Client: A tyrosine stands out at this site, right beside an arginine on a helix of the target, a bacterial HTH merR-type domain-containing protein.

The target sequence: MSTEPLSIGSLAKATGTKVETIRYYESIGLLAAPARTKNNYRAYTPQHLARLSFIRRARALGFSIDQVQELLELADQKDISCKAVDAIAREHLAEIDRKLRDLNTLRFELSNVIVQCGHGTISECRIIETLAPDSATFR

The starting 66-residue minibinder: MSERERRLAALKGRLERLLAYAQKNLPGDHELIGIAEALLQDIDESPDEHTPEEYEEQIENVAADV

Co-folded model of the target and the binder:
Amino acid sequence: MSTEPLSIGSLAKATGTKVETIRYYESIGLLAAPARTKNNYRAYTPQHLARLSFIRRARALGFSIDQVQELLELADQKDISCKAVDAIAREHLAEIDRKLRDLNTLRFELSNVIVQCGHGTISECRIIETLAPDSATFR
Amino acid sequence: MSERERRLAALKGRLERLLAYAQKNLPGDHELIGIAEALLQDIDESPDEHTPEEYEEQIENVAADV
């Protein structure tokens, strides 16, 4: 197991994160500022790697930067119960569920318009009628 | 003034124009604005950590996402 510090480039490779994104996370306090070598280069620890990995996984699940900050603050508390973390996750899941319902509705509406459009001329095309501002006939 | 310093000054100018474009065209809290600002600060404060080519790549990544 290596105890040698990681350069910003090595950290980027290990986590699949662009260098400029790592720098940004440092600048907003999401990732702790690393020590500097005598050449003034960033020197990251395994704790930085673990934290950045956490941030990346949470962002992949759709959590906002603010939500990731809140999750990390809760995770940093030694005695915190999982209840607070669960509440954040459930709120995010509810948002995802609302978006899925909206997308399913849109998919269903578009599917029906496409089927109707396959039957006729442009004057009978429901896609054109749906997009037109006036109330055209619906058949 | 060295060639490296001249190249970094040119790259900084590109980044400043990109940042101005992003500020005009994106919401003020957009992540890309913060990424560009942090990059600009690093060029000023730690210019030796990356080669000019590496800084150029980072600037190009930001530009592609704008």

Consultant: All structures here are computed, and whether a swap strengthens, weakens or maintains binding is also calculated rather than measured.

Client: In the binder's third helix, Asn61 lies against the target's Lys18 and Glu20, hydrogen-bonding to the latter. What about lysine in place of Asn61?

Consultant: Predicted affinity is lower, and no reliable pose emerges. Lysine may lose that bond's geometry while bringing positive charge near the target's Lys18.

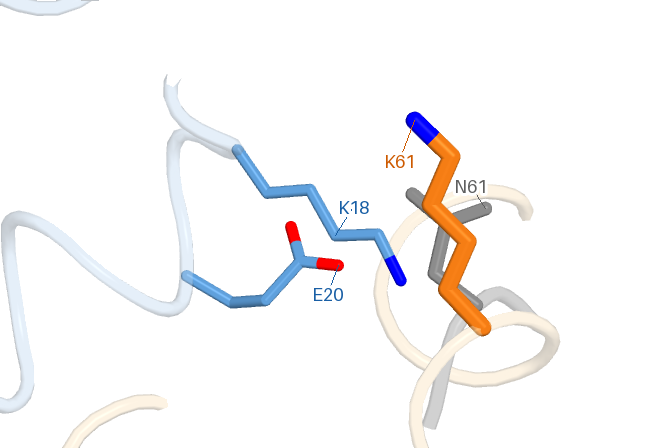
Lysine in place of binder Asn61 near target Lys18 and Glu20, with the old side chain gray, the new one orange and target residues blue. Dashes in these pictures mark polar contacts in a single prediction; the text goes by what most predictions agree on, which may be fewer bonds.

Client: And methionine in place of Ile35, which rests on the target's Glu20 and Tyr24 from the binder's second helix?

Consultant: It is a poorer predicted binder. Methionine keeps both contacts, but the binder's Val62 replaces its Gln58 against Glu20. The stiffer, branched isoleucine perhaps fits more snugly.

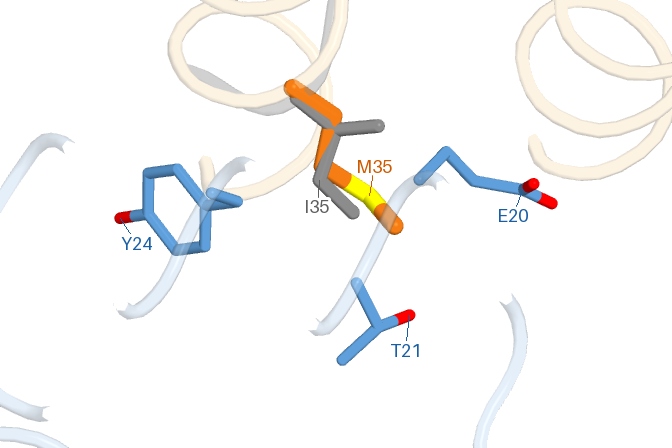
Methionine in place of binder Ile35, with target Glu20, Thr21 and Tyr24.

Client: Glu45, on the same helix, only grazes the target's Asn40. Suppose we put glutamine in place of Glu45?

Consultant: That is predicted to be harmless, though no gain. Glutamine is just as peripheral, so the charge probably matters little. We keep the starting design.

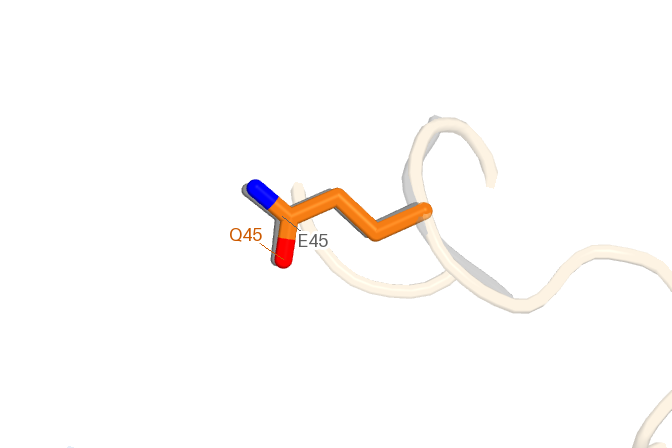
Glutamine in place of binder Glu45, with no target residue close enough to draw.

Client: What of phenylalanine in place of Glu31, a second-helix residue that leans on the target's Tyr24 and forms a salt bridge with its Arg59?

Consultant: The variant is predicted to bind worse, and its placement is uncertain. Losing the charge that pairs with Arg59 is a likely cause.

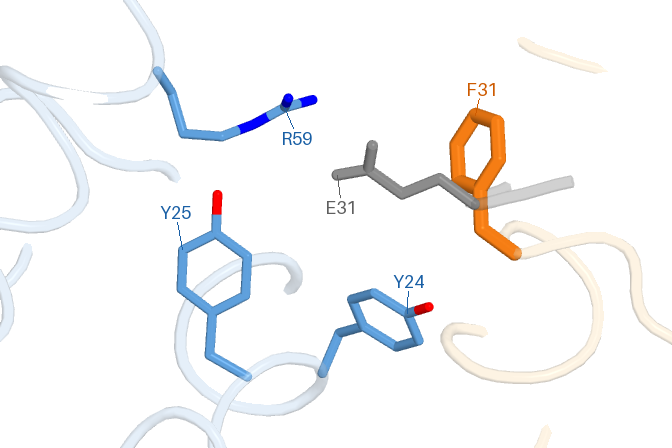
Phenylalanine in place of binder Glu31, with target Tyr24, Tyr25 and Arg59.

Client: The binder's loop residue Ser46 hydrogen-bonds to the target's Arg36 and Asn40. How does phenylalanine in place of Ser46 fare?

Consultant: It is predicted to diminish binding. The ring rests on Arg36, but both hydrogen bonds go, as does the contact of binder Ala38 with target Arg23. This spot seems to prefer a small polar group.

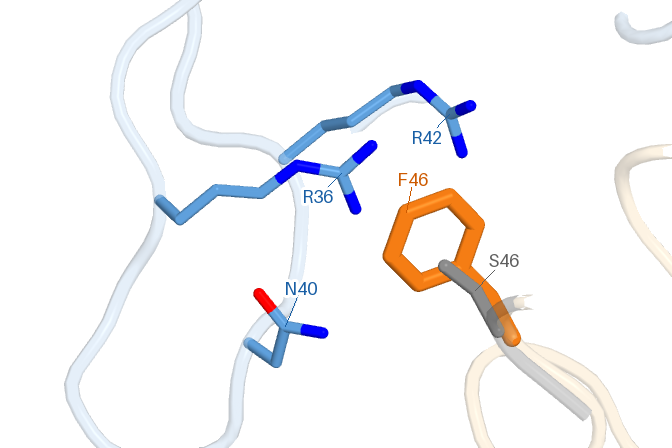
Phenylalanine in place of binder Ser46, with target Arg36, Asn40 and Arg42.

Client: And tyrosine in place of Asp42, in the second helix? The aspartate nestles against the target's Arg23 and pairs with both Arg23 and Arg42.

Consultant: That swap is predicted to be harmful, leaving no dependable pose. A bulky neutral ring presumably cannot stand in for an acid between arginines.

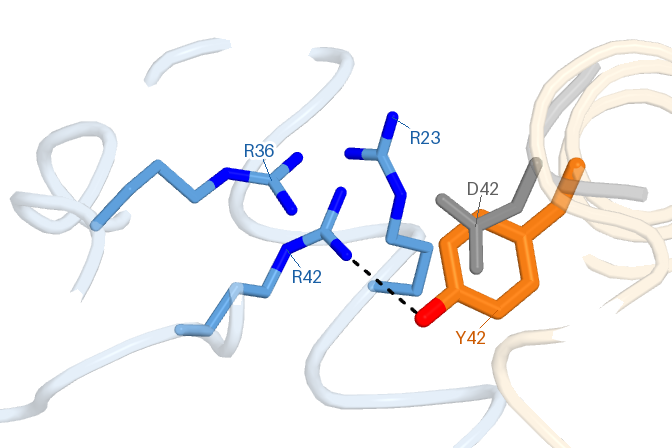
Tyrosine in place of binder Asp42, with target Arg23, Arg36 and Arg42.

Client: The binder's loop residue Glu49 forms salt bridges with the target's Arg36 and Arg42, touches Tyr41 and hydrogen-bonds to Arg42's backbone. What about glutamine in place of Glu49?

Consultant: Predicted affinity is higher, making this the current lead. Glutamine hydrogen-bonds to the target's Asn40 backbone and Arg42. Binder Glu31 gains a bond to target Tyr25, and Ala38 shifts from target Arg23 to Tyr24, while the binder's Asp42 and Ser46 lose their links to Arg42 and Arg36, respectively. An amide can donate a hydrogen bond to a backbone carbonyl, which may outweigh the lost salt bridges.

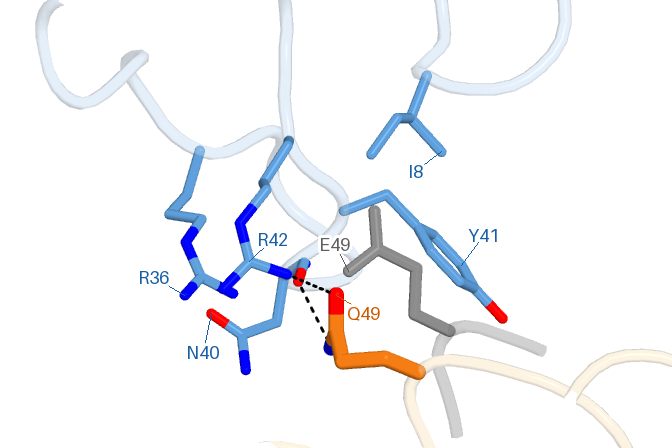
Glutamine in place of binder Glu49, with target Arg36, Asn40, Tyr41 and Arg42.

Client: What happens with threonine in place of Gly34, where the second helix just brushes the target's Tyr24?

Consultant: It is predicted to bind far worse, with no convincing pose. There is probably too little room for threonine beside that ring.

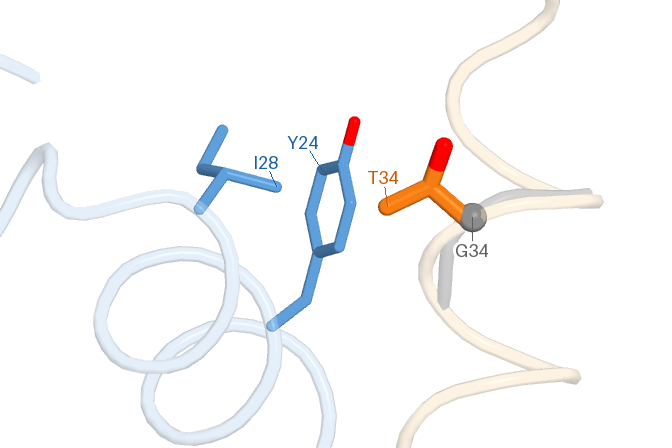
Threonine in place of binder Gly34, laid onto the earlier design's pose, with target Tyr24 and Ile28.

Client: Asp65, in the third helix, has no lasting target contact. How about arginine in place of Asp65?

Consultant: This is a better predicted binder and becomes the current lead. Arginine only skims the target's Thr21, and binder Glu31 loses its bond to Tyr25, so the contacts don't explain the gain.

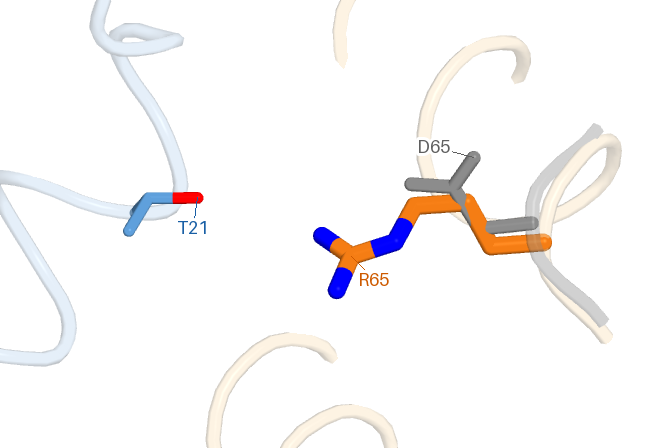
Arginine in place of binder Asp65, with target Thr21.

Client: Suppose we now put glutamate in place of Gln49, which hydrogen-bonds to the target's Asn40 backbone and Arg42?

Consultant: Going back is predicted to diminish binding. Salt bridges with the target's Arg36 and Arg42 return, but the Asn40 bond disappears, again suggesting that the amide matters more than charge. Gln49 stays.

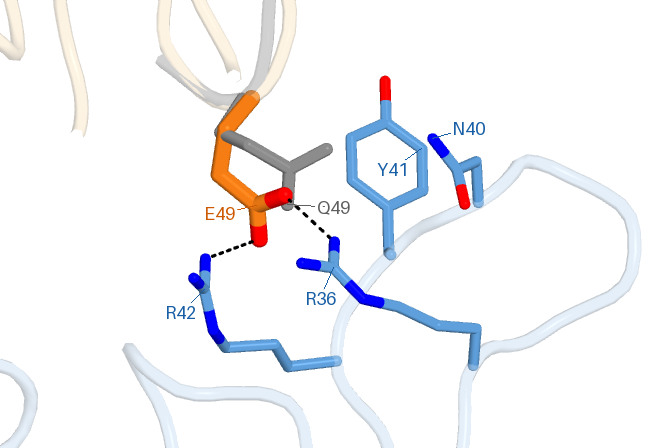
Glutamate in place of binder Gln49, with target Arg36, Asn40, Tyr41 and Arg42.

Client: And glutamate in place of Asp42, which now touches and pairs with just the target's Arg23?

Consultant: Predicted affinity is about the same, so Asp42 remains. The longer acid also reaches the target's Arg42, and the binder's His50 and Gln58 hydrogen-bond to Arg23, without clear benefit. Either acid appears to serve.

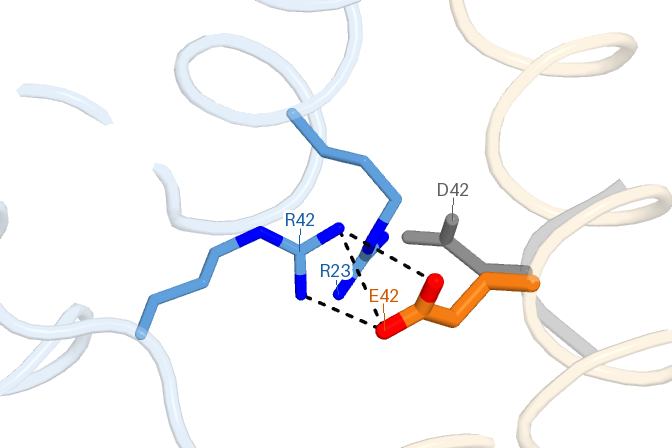
Glutamate in place of binder Asp42, with target Arg23 and Arg42.

Client: In the current lead, the loop's Ser46 has no persistent target contact. What about aspartate in place of Ser46?

Consultant: It is predicted to boost binding, and we carry it forward. Aspartate forms salt bridges with the target's Arg36 and Arg42, plausibly supplying the charge that binder position 49 gave up.

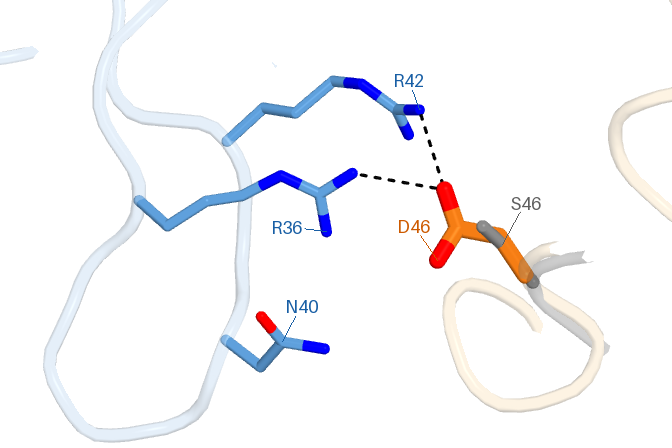
Aspartate in place of binder Ser46, with target Arg36, Asn40 and Arg42.

Client: And isoleucine in place of Leu18, a first-helix residue that doesn't steadily touch the target?

Consultant: Predicted binding is essentially unchanged. Isoleucine also stays clear of the target, and the similar side chain probably disturbs little. We keep Leu18.

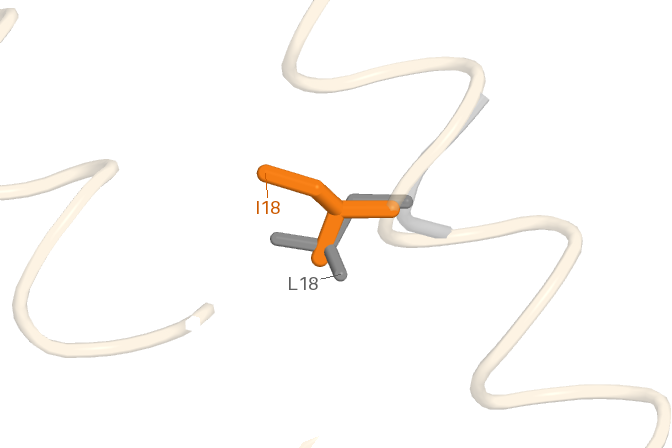
Isoleucine in place of binder Leu18, with no target residue near enough to show.

Client: Glu31 still contacts the target's Tyr24 and pairs with its Arg59. What does leucine in place of Glu31 do?

Consultant: Predicted affinity is lower. Leucine lies against the target's Tyr24 and Ile65, but, as with phenylalanine, a hydrophobic side chain apparently cannot make up for the salt bridge.

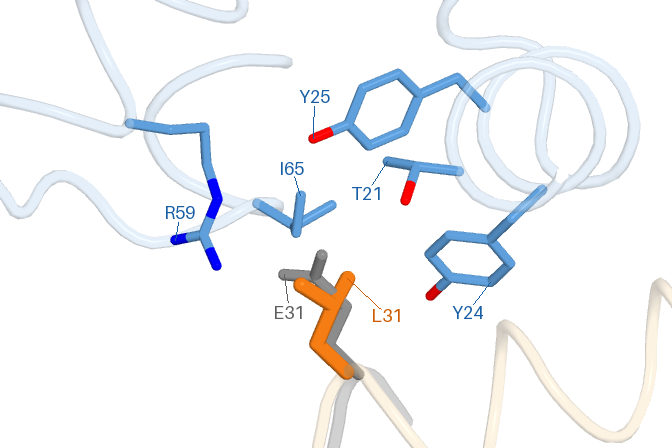
Leucine in place of binder Glu31, with target Tyr24, Arg59 and Ile65.

Client: How about proline in place of Gly34, which lightly touches the target's Tyr24?

Consultant: The swap is predicted to be very harmful, and the binder has no well-defined position. Like threonine, proline may crowd Tyr24, and it could also distort the binder's helix.

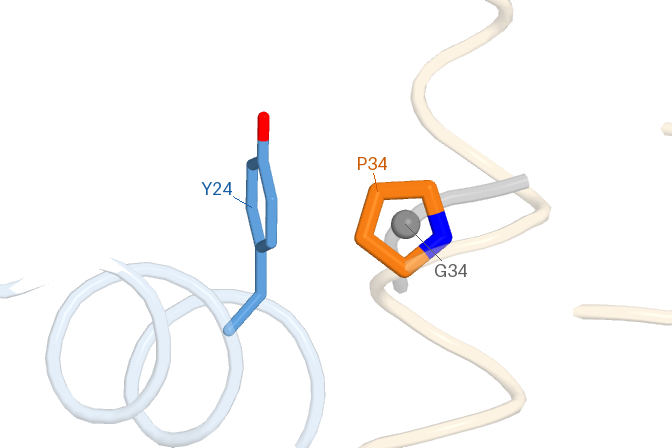
Proline in place of binder Gly34, with target Tyr24.

Client: And tryptophan in place of Gln49, which now bonds to the target's Asn40 backbone and rests on its Tyr41?

Consultant: It is a much poorer predicted binder. The ring contacts the target's Ile8, Arg23, Tyr41 and Arg42, but the backbone bond is gone. Bulk seems ill suited to this polar loop.

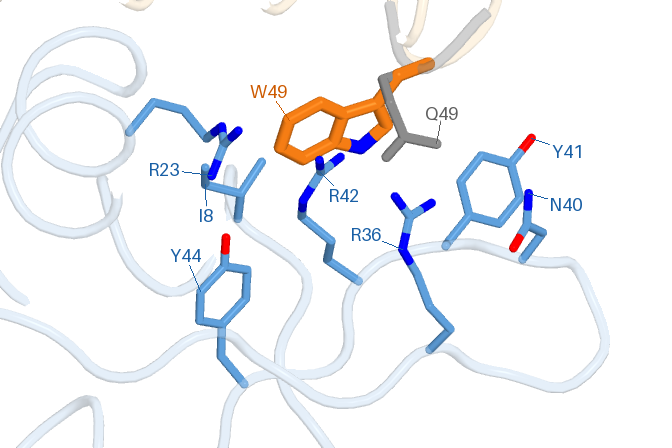
Tryptophan in place of binder Gln49, with target Ile8, Arg23, Asn40, Tyr41 and Arg42.

Client: Which design comes out best?

Consultant: The one with glutamine in place of Glu49, arginine in place of Asp65 and aspartate in place of Ser46. It is predicted to bind far better than the start, with a confidently modelled interface.

Its sequence: MSERERRLAALKGRLERLLAYAQKNLPGDHELIGIAEALLQDIDEDPDQHTPEEYEEQIENVAARV

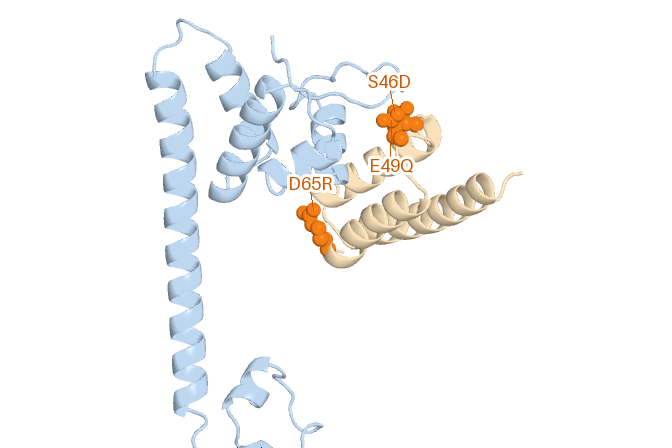
The whole final complex, with the target pale blue, the binder pale orange and side chains that differ from the start as orange spheres.

Client: So what does this target want from a binder?

Consultant: The predictions favor acids facing its arginines: Glu31 for target Arg59, aspartate or glutamate at 42 for Arg23, and Asp46 for Arg36 and Arg42. Binder position 49 does best with an amide that can bond to the target's Asn40 backbone.

Around the target's Tyr24, they favor the binder's tiny Gly34 and branched Ile35, with Ala38 alongside. On the third helix, Asn61 hydrogen-bonds to target Glu20, Gln58 rests on Val19 and Glu20, and arginine is preferred to aspartate at 65 for unclear reasons.

They argue against hydrophobic or aromatic replacements at binder positions 31, 42, 46 and 49, lysine at 61, and threonine or proline at 34.